# Editing a minibinder against an HPr family phosphocarrier protein

The target is an HPr family phosphocarrier protein from unclassified Ammoniphilus.

Target sequence: MKKEVKITLASHCSSECLVRFVHEANRFKSYILLHQDELEINAKGLLGILHLLNTSEGEELILSAEGMDAEQAVAHLSKILRQPPESMKEGG

Starting binder sequence: DDEFRKKFLEIAIKLVEVFRRNIGNIKVMKESLERVVEEVKKEHGFSVYVYYEEEPIGGKVRIKIKFVFKDRKGKEYFILEFDIIYRLKQ

Folding the sequences together gives this model.
């Protein structure tokens, strides 16, 4: 199963936000990519994801996942990038 | 702990900057990364091992770079990984 969503990064997504994103991404079995321009960044690799710190505010990215838990992965991870991490935990 | 995490995050950001500047120039990227790694070794006393993989995938290239940080006793403290795919030509 493959799932994709468009995401606009939250204003000033901090390095701590991105570290949490990578941590949460590693909990899923799917192969998860963030597409930025011509780059396809493995969501489970911290250094590639930290590249997003230099992304312009409001830039649209594509989050994709392929695997058995792809829908759950995209839903969960997109919330982290759209909102501060604290607000994302209530969805469990 | 928080000080430990902050230290490695600062190192991670330095490594990301080298990637950004040199993503289309692997040779220069590797040389620049080695300089940052040597600085980290001297400043913090870590052993740092760097593993590079470059894999063509159709008209794209996957680049994986893995940094393994170990203390002087050889215990692994932290692993930083760069894993991206980009198009060879535009």
């Amino acid at each position: 199963m493959k799932k994709e969503v468009k995401i606009t990064l939250a204003s000033h997504c901090s390095s701590e936000c991105l570290v949490r994103f990578v941590h949460e991404a590693n909990r899923f079995k799917s192969y998860i990519l963030l597409h930025q321009d011509e780059l396809e960044i493995n969501a489970k690799g911290l250094l590639g994801i930290l590249h997003l710190l230099n992304t312009s505010e409001g830039e649209e990215l594509i989050l994709s996942a392929e695997g058995m838990d792809a829908e759950q992965a995209v839903a969960h991870l997109s919330k982290i990038l759209r909102q501060p991490p604290e607000s994302m935990k209530e969805g469990g | 702990d928080d000080e430990f995490r902050k230290k490695f995050l600062e190192i991670a950001i330095k490594l990301v900057e080298v990637f950004r500047r040199n993503i289309g120039n692997i040779k220069v990227m590797k040389e620049s990364l080695e300089r940052v790694v040597e600085e980290v070794k001297k400043e913090h006393g870590f052993s740092v091992y760097v593993y590079y993989e470059e894999e063509p995938i159709g008209g794209k290239v996957r680049i994986k770079i893995k940094f393994v940080f170990k203390d002087r006793k050889g215990k692994e403290y932290f692993i930083l990984e760069f894993d991206i795919i980009y198009r060879l030509k535009q």

All structures and outcomes here come from computation rather than measurement.

## F to N at position 19, I to V at 23, D to T at 83

The binder's F19 grazes target L47, its I23 rests against target L39, and its D83 hydrogen-bonds to target N42, partly through the backbone. Relative to the parent sequence, here the starting design, this variant is predicted to be a much weaker binder. It has no reliable placement on the target, and no single edit can be blamed.

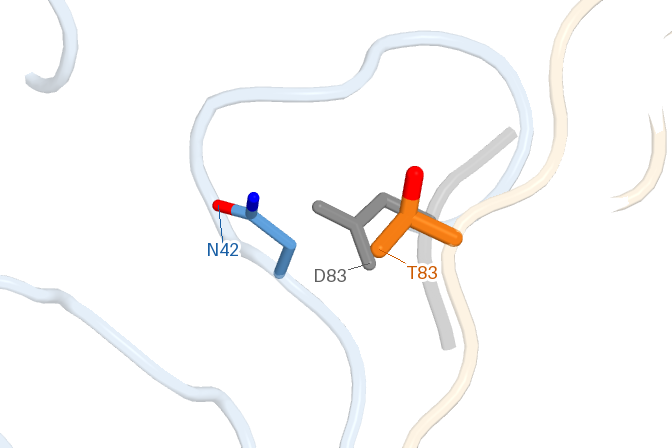
D to T at position 83 near target N42, with the old side chain gray, the new one orange and target residues blue. Throughout, dashed lines are the polar contacts of just the one model drawn; some don't hold up in repeat predictions, and the text doesn't count them.

## V to M at position 16, E to Y at 81, I to R at 85

Binder V16 touches target L47, L50 and H51. Binder E81 forms backbone hydrogen bonds with target L46 and L47, as binder I85 does with target E40. With these edits, the binder is expected to bind less tightly. Its position becomes uncertain, leaving the cause open.

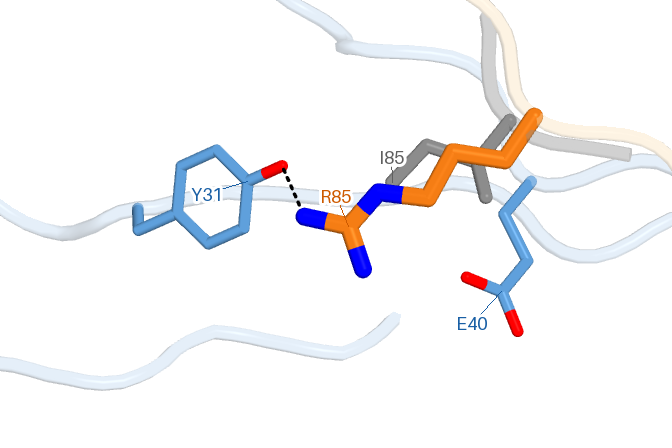
I to R at position 85, with target Y31 and E40.

## L to Q at position 15, R to F at 20, I to V at 85

Binder L15 lies against target L47, binder R20 meets target H51 and N54, and binder I85 pairs with the backbone of target E40. Under these edits, predicted affinity goes down. No dependable complex emerges. Polar glutamine may be a poor neighbor for the target's leucine, but its effect is not isolated.

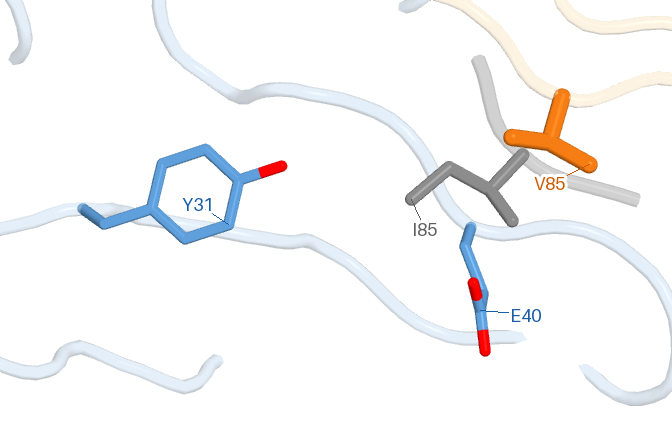
I to V at position 85, with target Y31 and E40.

## L to K at position 9, R to H at 20, I to M at 84

Binder L9 brushes target S15, V19 and L50, binder R20 contacts target H51 and N54, and binder I84 sits against target I41. Swap in these edits and the modelled binder ends up much weaker. Without a trustworthy bound structure, the loss cannot be traced to one position.

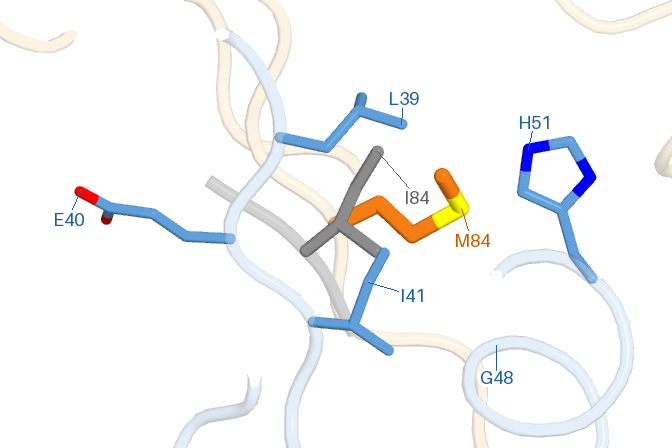
I to M at position 84, with target L39, E40, I41, G48 and H51.

## I to Y at position 23

The binder's I23 lies in a loop and leans on target L39. For this binder, tyrosine is predicted to hinder binding severely. The variant finds no convincing placement. A plausible inference is that this spot suits a compact hydrocarbon better than a long ring with a polar tip.

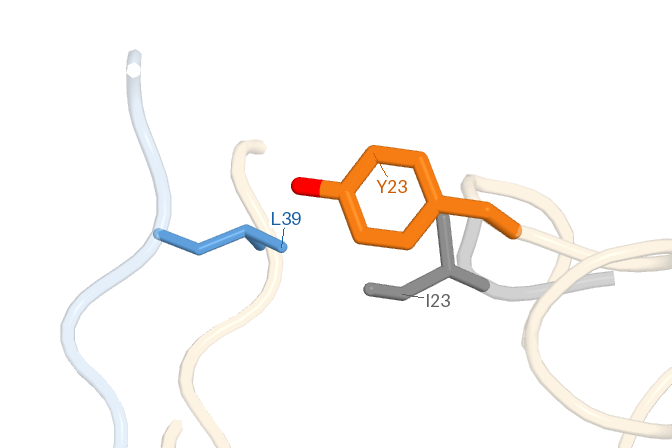
I to Y at position 23 near target L39, with the variant laid onto the earlier design's pose.

## V to S at position 16

From the binder's first helix, V16 touches the helical target residues L47, L50 and H51. Once serine is introduced, the design becomes a tighter binder in the prediction. S16 keeps only the contact with target L50, while binder F8 gains one with target L46. The helix may settle differently, though the contacts do not fully explain the gain. This variant becomes the parent sequence.

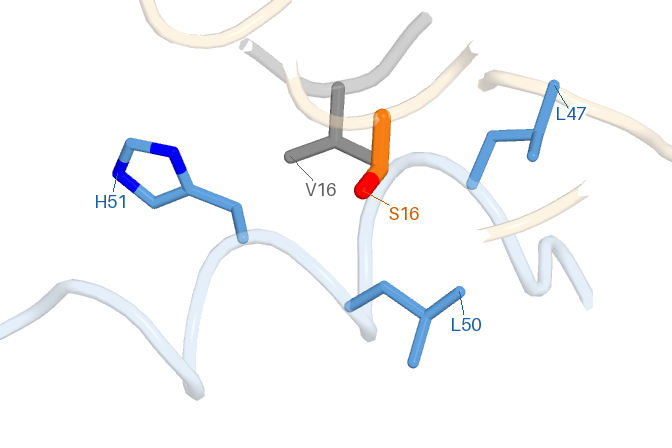
V to S at position 16, with target L47, L50 and H51.

## F to L at position 19

In the parent sequence, F19 of the binder's first helix now presses against target L47. The leucine variant is predicted to be a much stronger binder of the target. L19 touches the same residue, so no new partner accounts for the difference. Leucine remains hydrophobic, favors helices and may fit beside target L47 more easily than a rigid ring. The edit is carried forward.

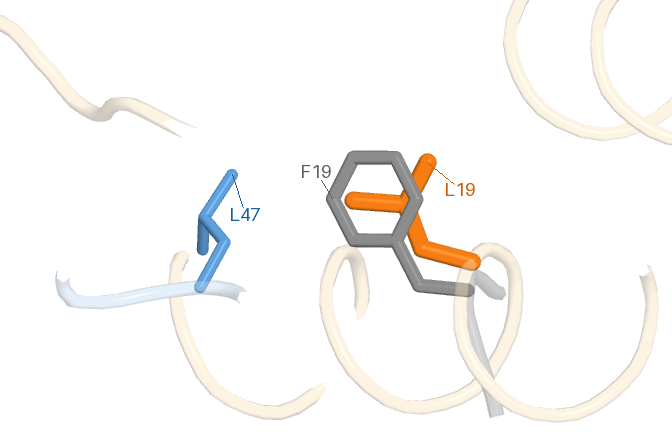
F to L at position 19, with target L47.

## V to K at position 28, Y to M at 52, F to Y at 82

Binder V28, in the second helix, and Y52, in the first strand, have no lasting contact with the target. Binder F82, in the third strand, covers target L47 and G48. With these edits, the binder is expected to bind more tightly.

K28 and M52 likewise make no persistent contact. Y82 keeps the old partners and adds a hydrogen bond to target H51, as does binder S16. Tyrosine's hydroxyl offers a likely explanation, since it adds a polar group while preserving the ring, but it is never tested alone. All three edits enter the parent sequence.

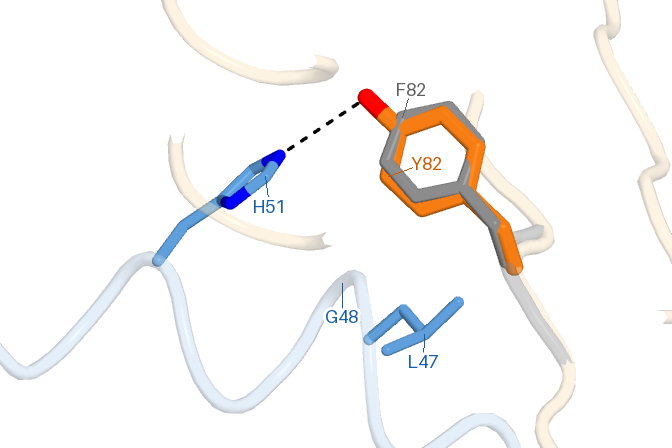
F to Y at position 82, with target L47, G48 and H51.

## S to Y at position 16

Binder S16 now touches target L47 and L50 and hydrogen-bonds to target H51 and the L47 backbone. Under the edit to tyrosine, computed affinity holds about steady. Y16 lies against target L50 and H51 and hydrogen-bonds to target N54, which binder R20 no longer touches. The new contacts seem to offset the lost ones, so small size is apparently not essential here. The parent sequence keeps serine.

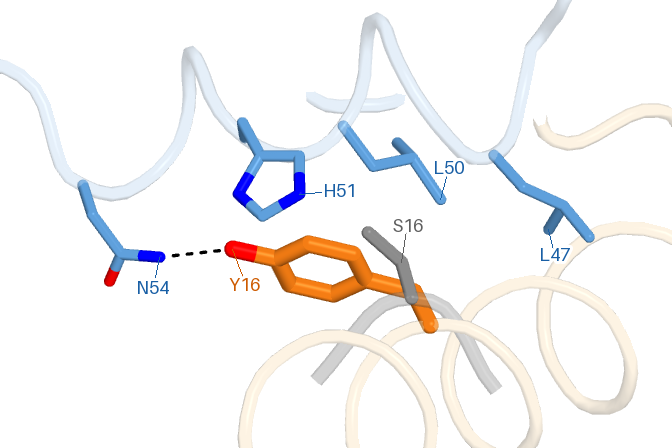
S to Y at position 16, with target L47, L50, H51 and N54.

## I to Y at position 84

In the binder's third strand, I84 rests on I41 of a target strand. Swap in tyrosine and the design ends up a far weaker predicted binder. Y84 contacts target L39 instead, and binder I13 gains target L50. However, binder L15 loses target L47, and binder E81 loses its backbone bonds to target L46 and L47. The ring probably fits poorly and displaces the strand. The parent sequence stands.

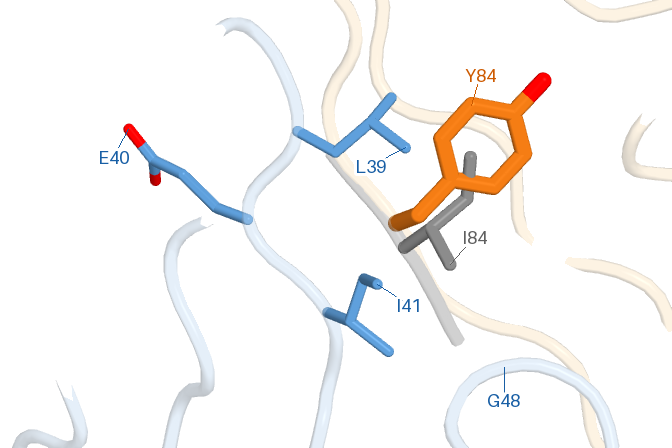
I to Y at position 84, with target L39, E40, I41 and G48.

## A to I at position 12, D to H at 83, I to Y at 85

Binder A12 lightly touches target L46, L47 and L50. Binder D83 and I85 lie against target N42 and E40, respectively, and pair with their backbones. For this binder, the edits are predicted to hinder binding greatly. The bound arrangement is unresolved. Each new side chain is larger, so crowding is possible, though its location is unknown.

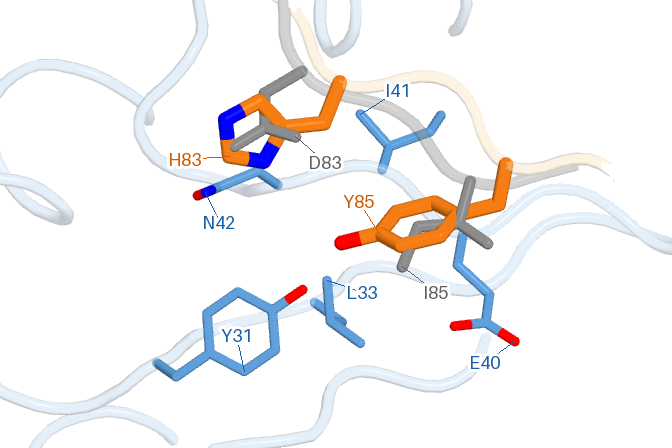
D to H at position 83 and I to Y at 85, with target Y31, L33, E40, I41 and N42, and the variant laid onto the earlier design's pose.

## L to E at position 80

L80, in the binder's third strand, nestles against target L47. Once glutamate is introduced, the binder is predicted to become weaker. E80 holds no lasting contact with the target, and neighboring binder E81 loses its backbone bonds to target L46 and L47. A carboxylate prefers water to a leucine surface, and the lost hydrophobic contact probably helped hold this stretch of strand in place.

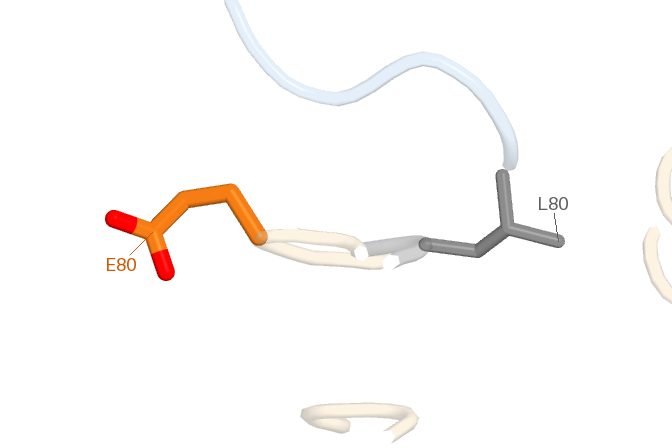
L to E at position 80, with the old binder laid onto the new pose and no target residue close enough to draw.

## I to V at position 84

Binder I84 contacts the hydrophobic side chain of target I41. As a variant of the parent sequence, the valine design is predicted to be about as effective a binder. V84 retains target I41 and also touches target L39. Both valine and isoleucine are nonpolar, β-branched and suited to strands, which likely explains the tolerance. The parent sequence keeps isoleucine.

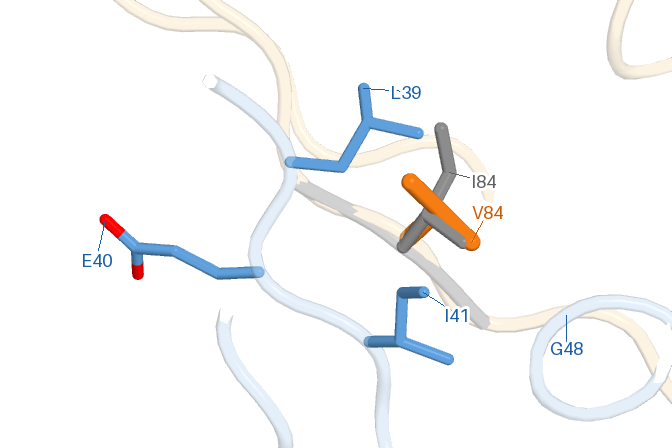
I to V at position 84, with target L39, E40, I41 and G48.

## L to D at position 15, I to Y at 23, I to Y at 85

Binder L15 touches target L47, binder I23 touches target L39, and binder I85 runs alongside target E40. With these edits, the binder is expected to bind far less tightly. No credible placement results. Tyrosine at position 23 is already very unfavorable alone in the starting design and may suffice to explain this. Aspartate beside the target's leucine could add to the cost.

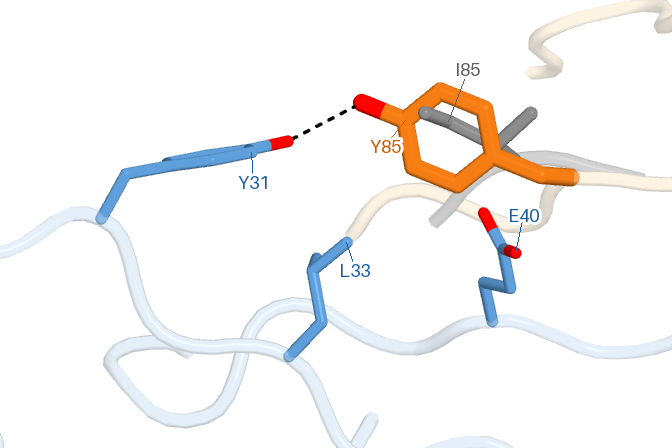
I to Y at position 85, with target Y31, L33 and E40.

## F to W at position 8

F8, in the binder's first helix, lies against target L46. Under the edit to tryptophan, modelled affinity stays about level. W8 keeps that contact and also reaches target V19. There seems to be room for a larger ring, but the added contact brings no clear benefit, and the parent sequence retains phenylalanine.

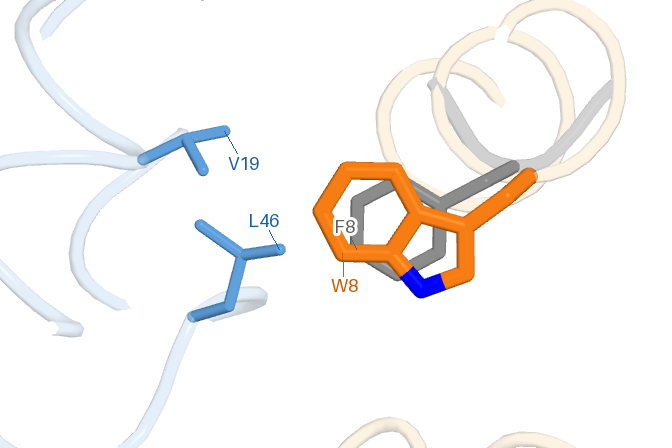
F to W at position 8, with target V19 and L46.

## I to M at position 13, I to E at 84, R to K at 87

Binder I13 touches target L53, binder I84 touches target I41, and binder R87 forms a salt bridge with target E38. Swap in these edits and the binder ends up far weaker in the prediction.

M13 adds target S15 and L50, and binder S16 gains a backbone hydrogen bond to target H51. K87 trades its salt bridge for packing and backbone bonding with target E38. E84 leaves target I41, touching target G48 and hydrogen-bonding to the target's N42 backbone. Binder L15 and E81 lose the same contacts as with tyrosine at position 84. That resemblance points to E84, though the edits are not separated.

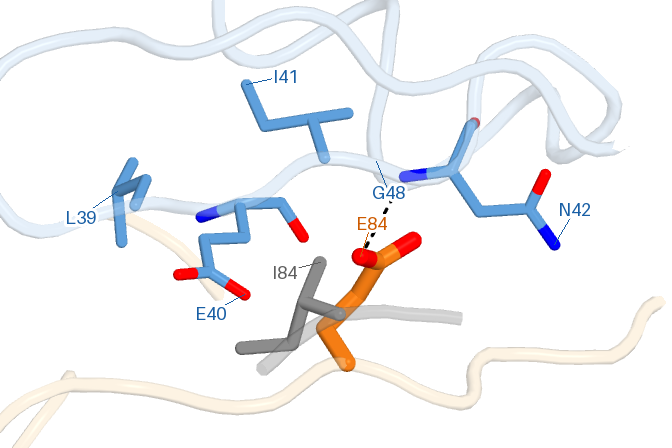
I to E at position 84, with target L39, E40, I41, N42 and G48.

## The resulting design

The best design carries V to S at position 16, F to L at 19, V to K at 28, Y to M at 52 and F to Y at 82. It is predicted to bind far better than the start, with a confidently modelled interface.

Final binder sequence: DDEFRKKFLEIAIKLSEVLRRNIGNIKKMKESLERVVEEVKKEHGFSVYVYMEEEPIGGKVRIKIKFVFKDRKGKEYFILEYDIIYRLKQ

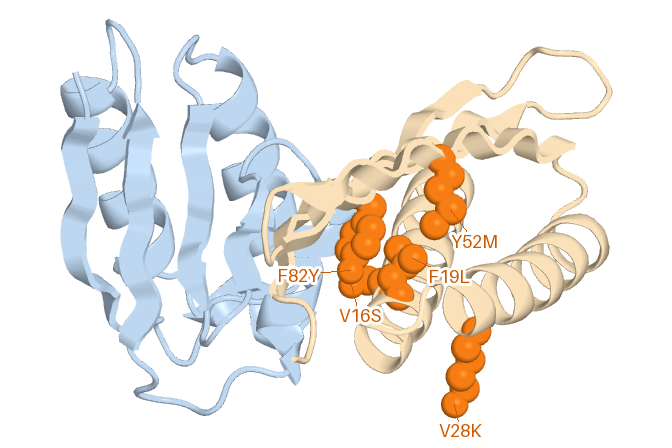
The whole final complex, with the target pale blue, the binder pale orange and side chains that differ from the start as orange spheres.

## What this target wants from a binder

The predictions favor a hydrophobic cradle for target L47, built from binder L15, L19, F67, L80 and Y82, with leucine strongly preferred to phenylalanine at position 19. They also favor an undisturbed third binder strand, whose E81, D83 and I85 bond to the target backbone at L46 and L47, N42 and E40. Binder position 84 suits isoleucine or valine against target I41, and position 23 suits isoleucine against target L39.

Around this core, the favored design offers hydrogen bonds from S16 and Y82 to target H51, and salt bridges from K60 and R87 to target E40 and E38, although these bonds are not shown to be individually necessary. Binder position 16 accepts serine or tyrosine, and position 8 accepts phenylalanine or tryptophan.

The predictions argue against tyrosine at binder positions 23 and 84, glutamate at 80 and, less certainly, glutamate at 84 or polar side chains at 15. Extra contacts elsewhere do not appear to compensate for losing the backbone bonds to target L46 and L47.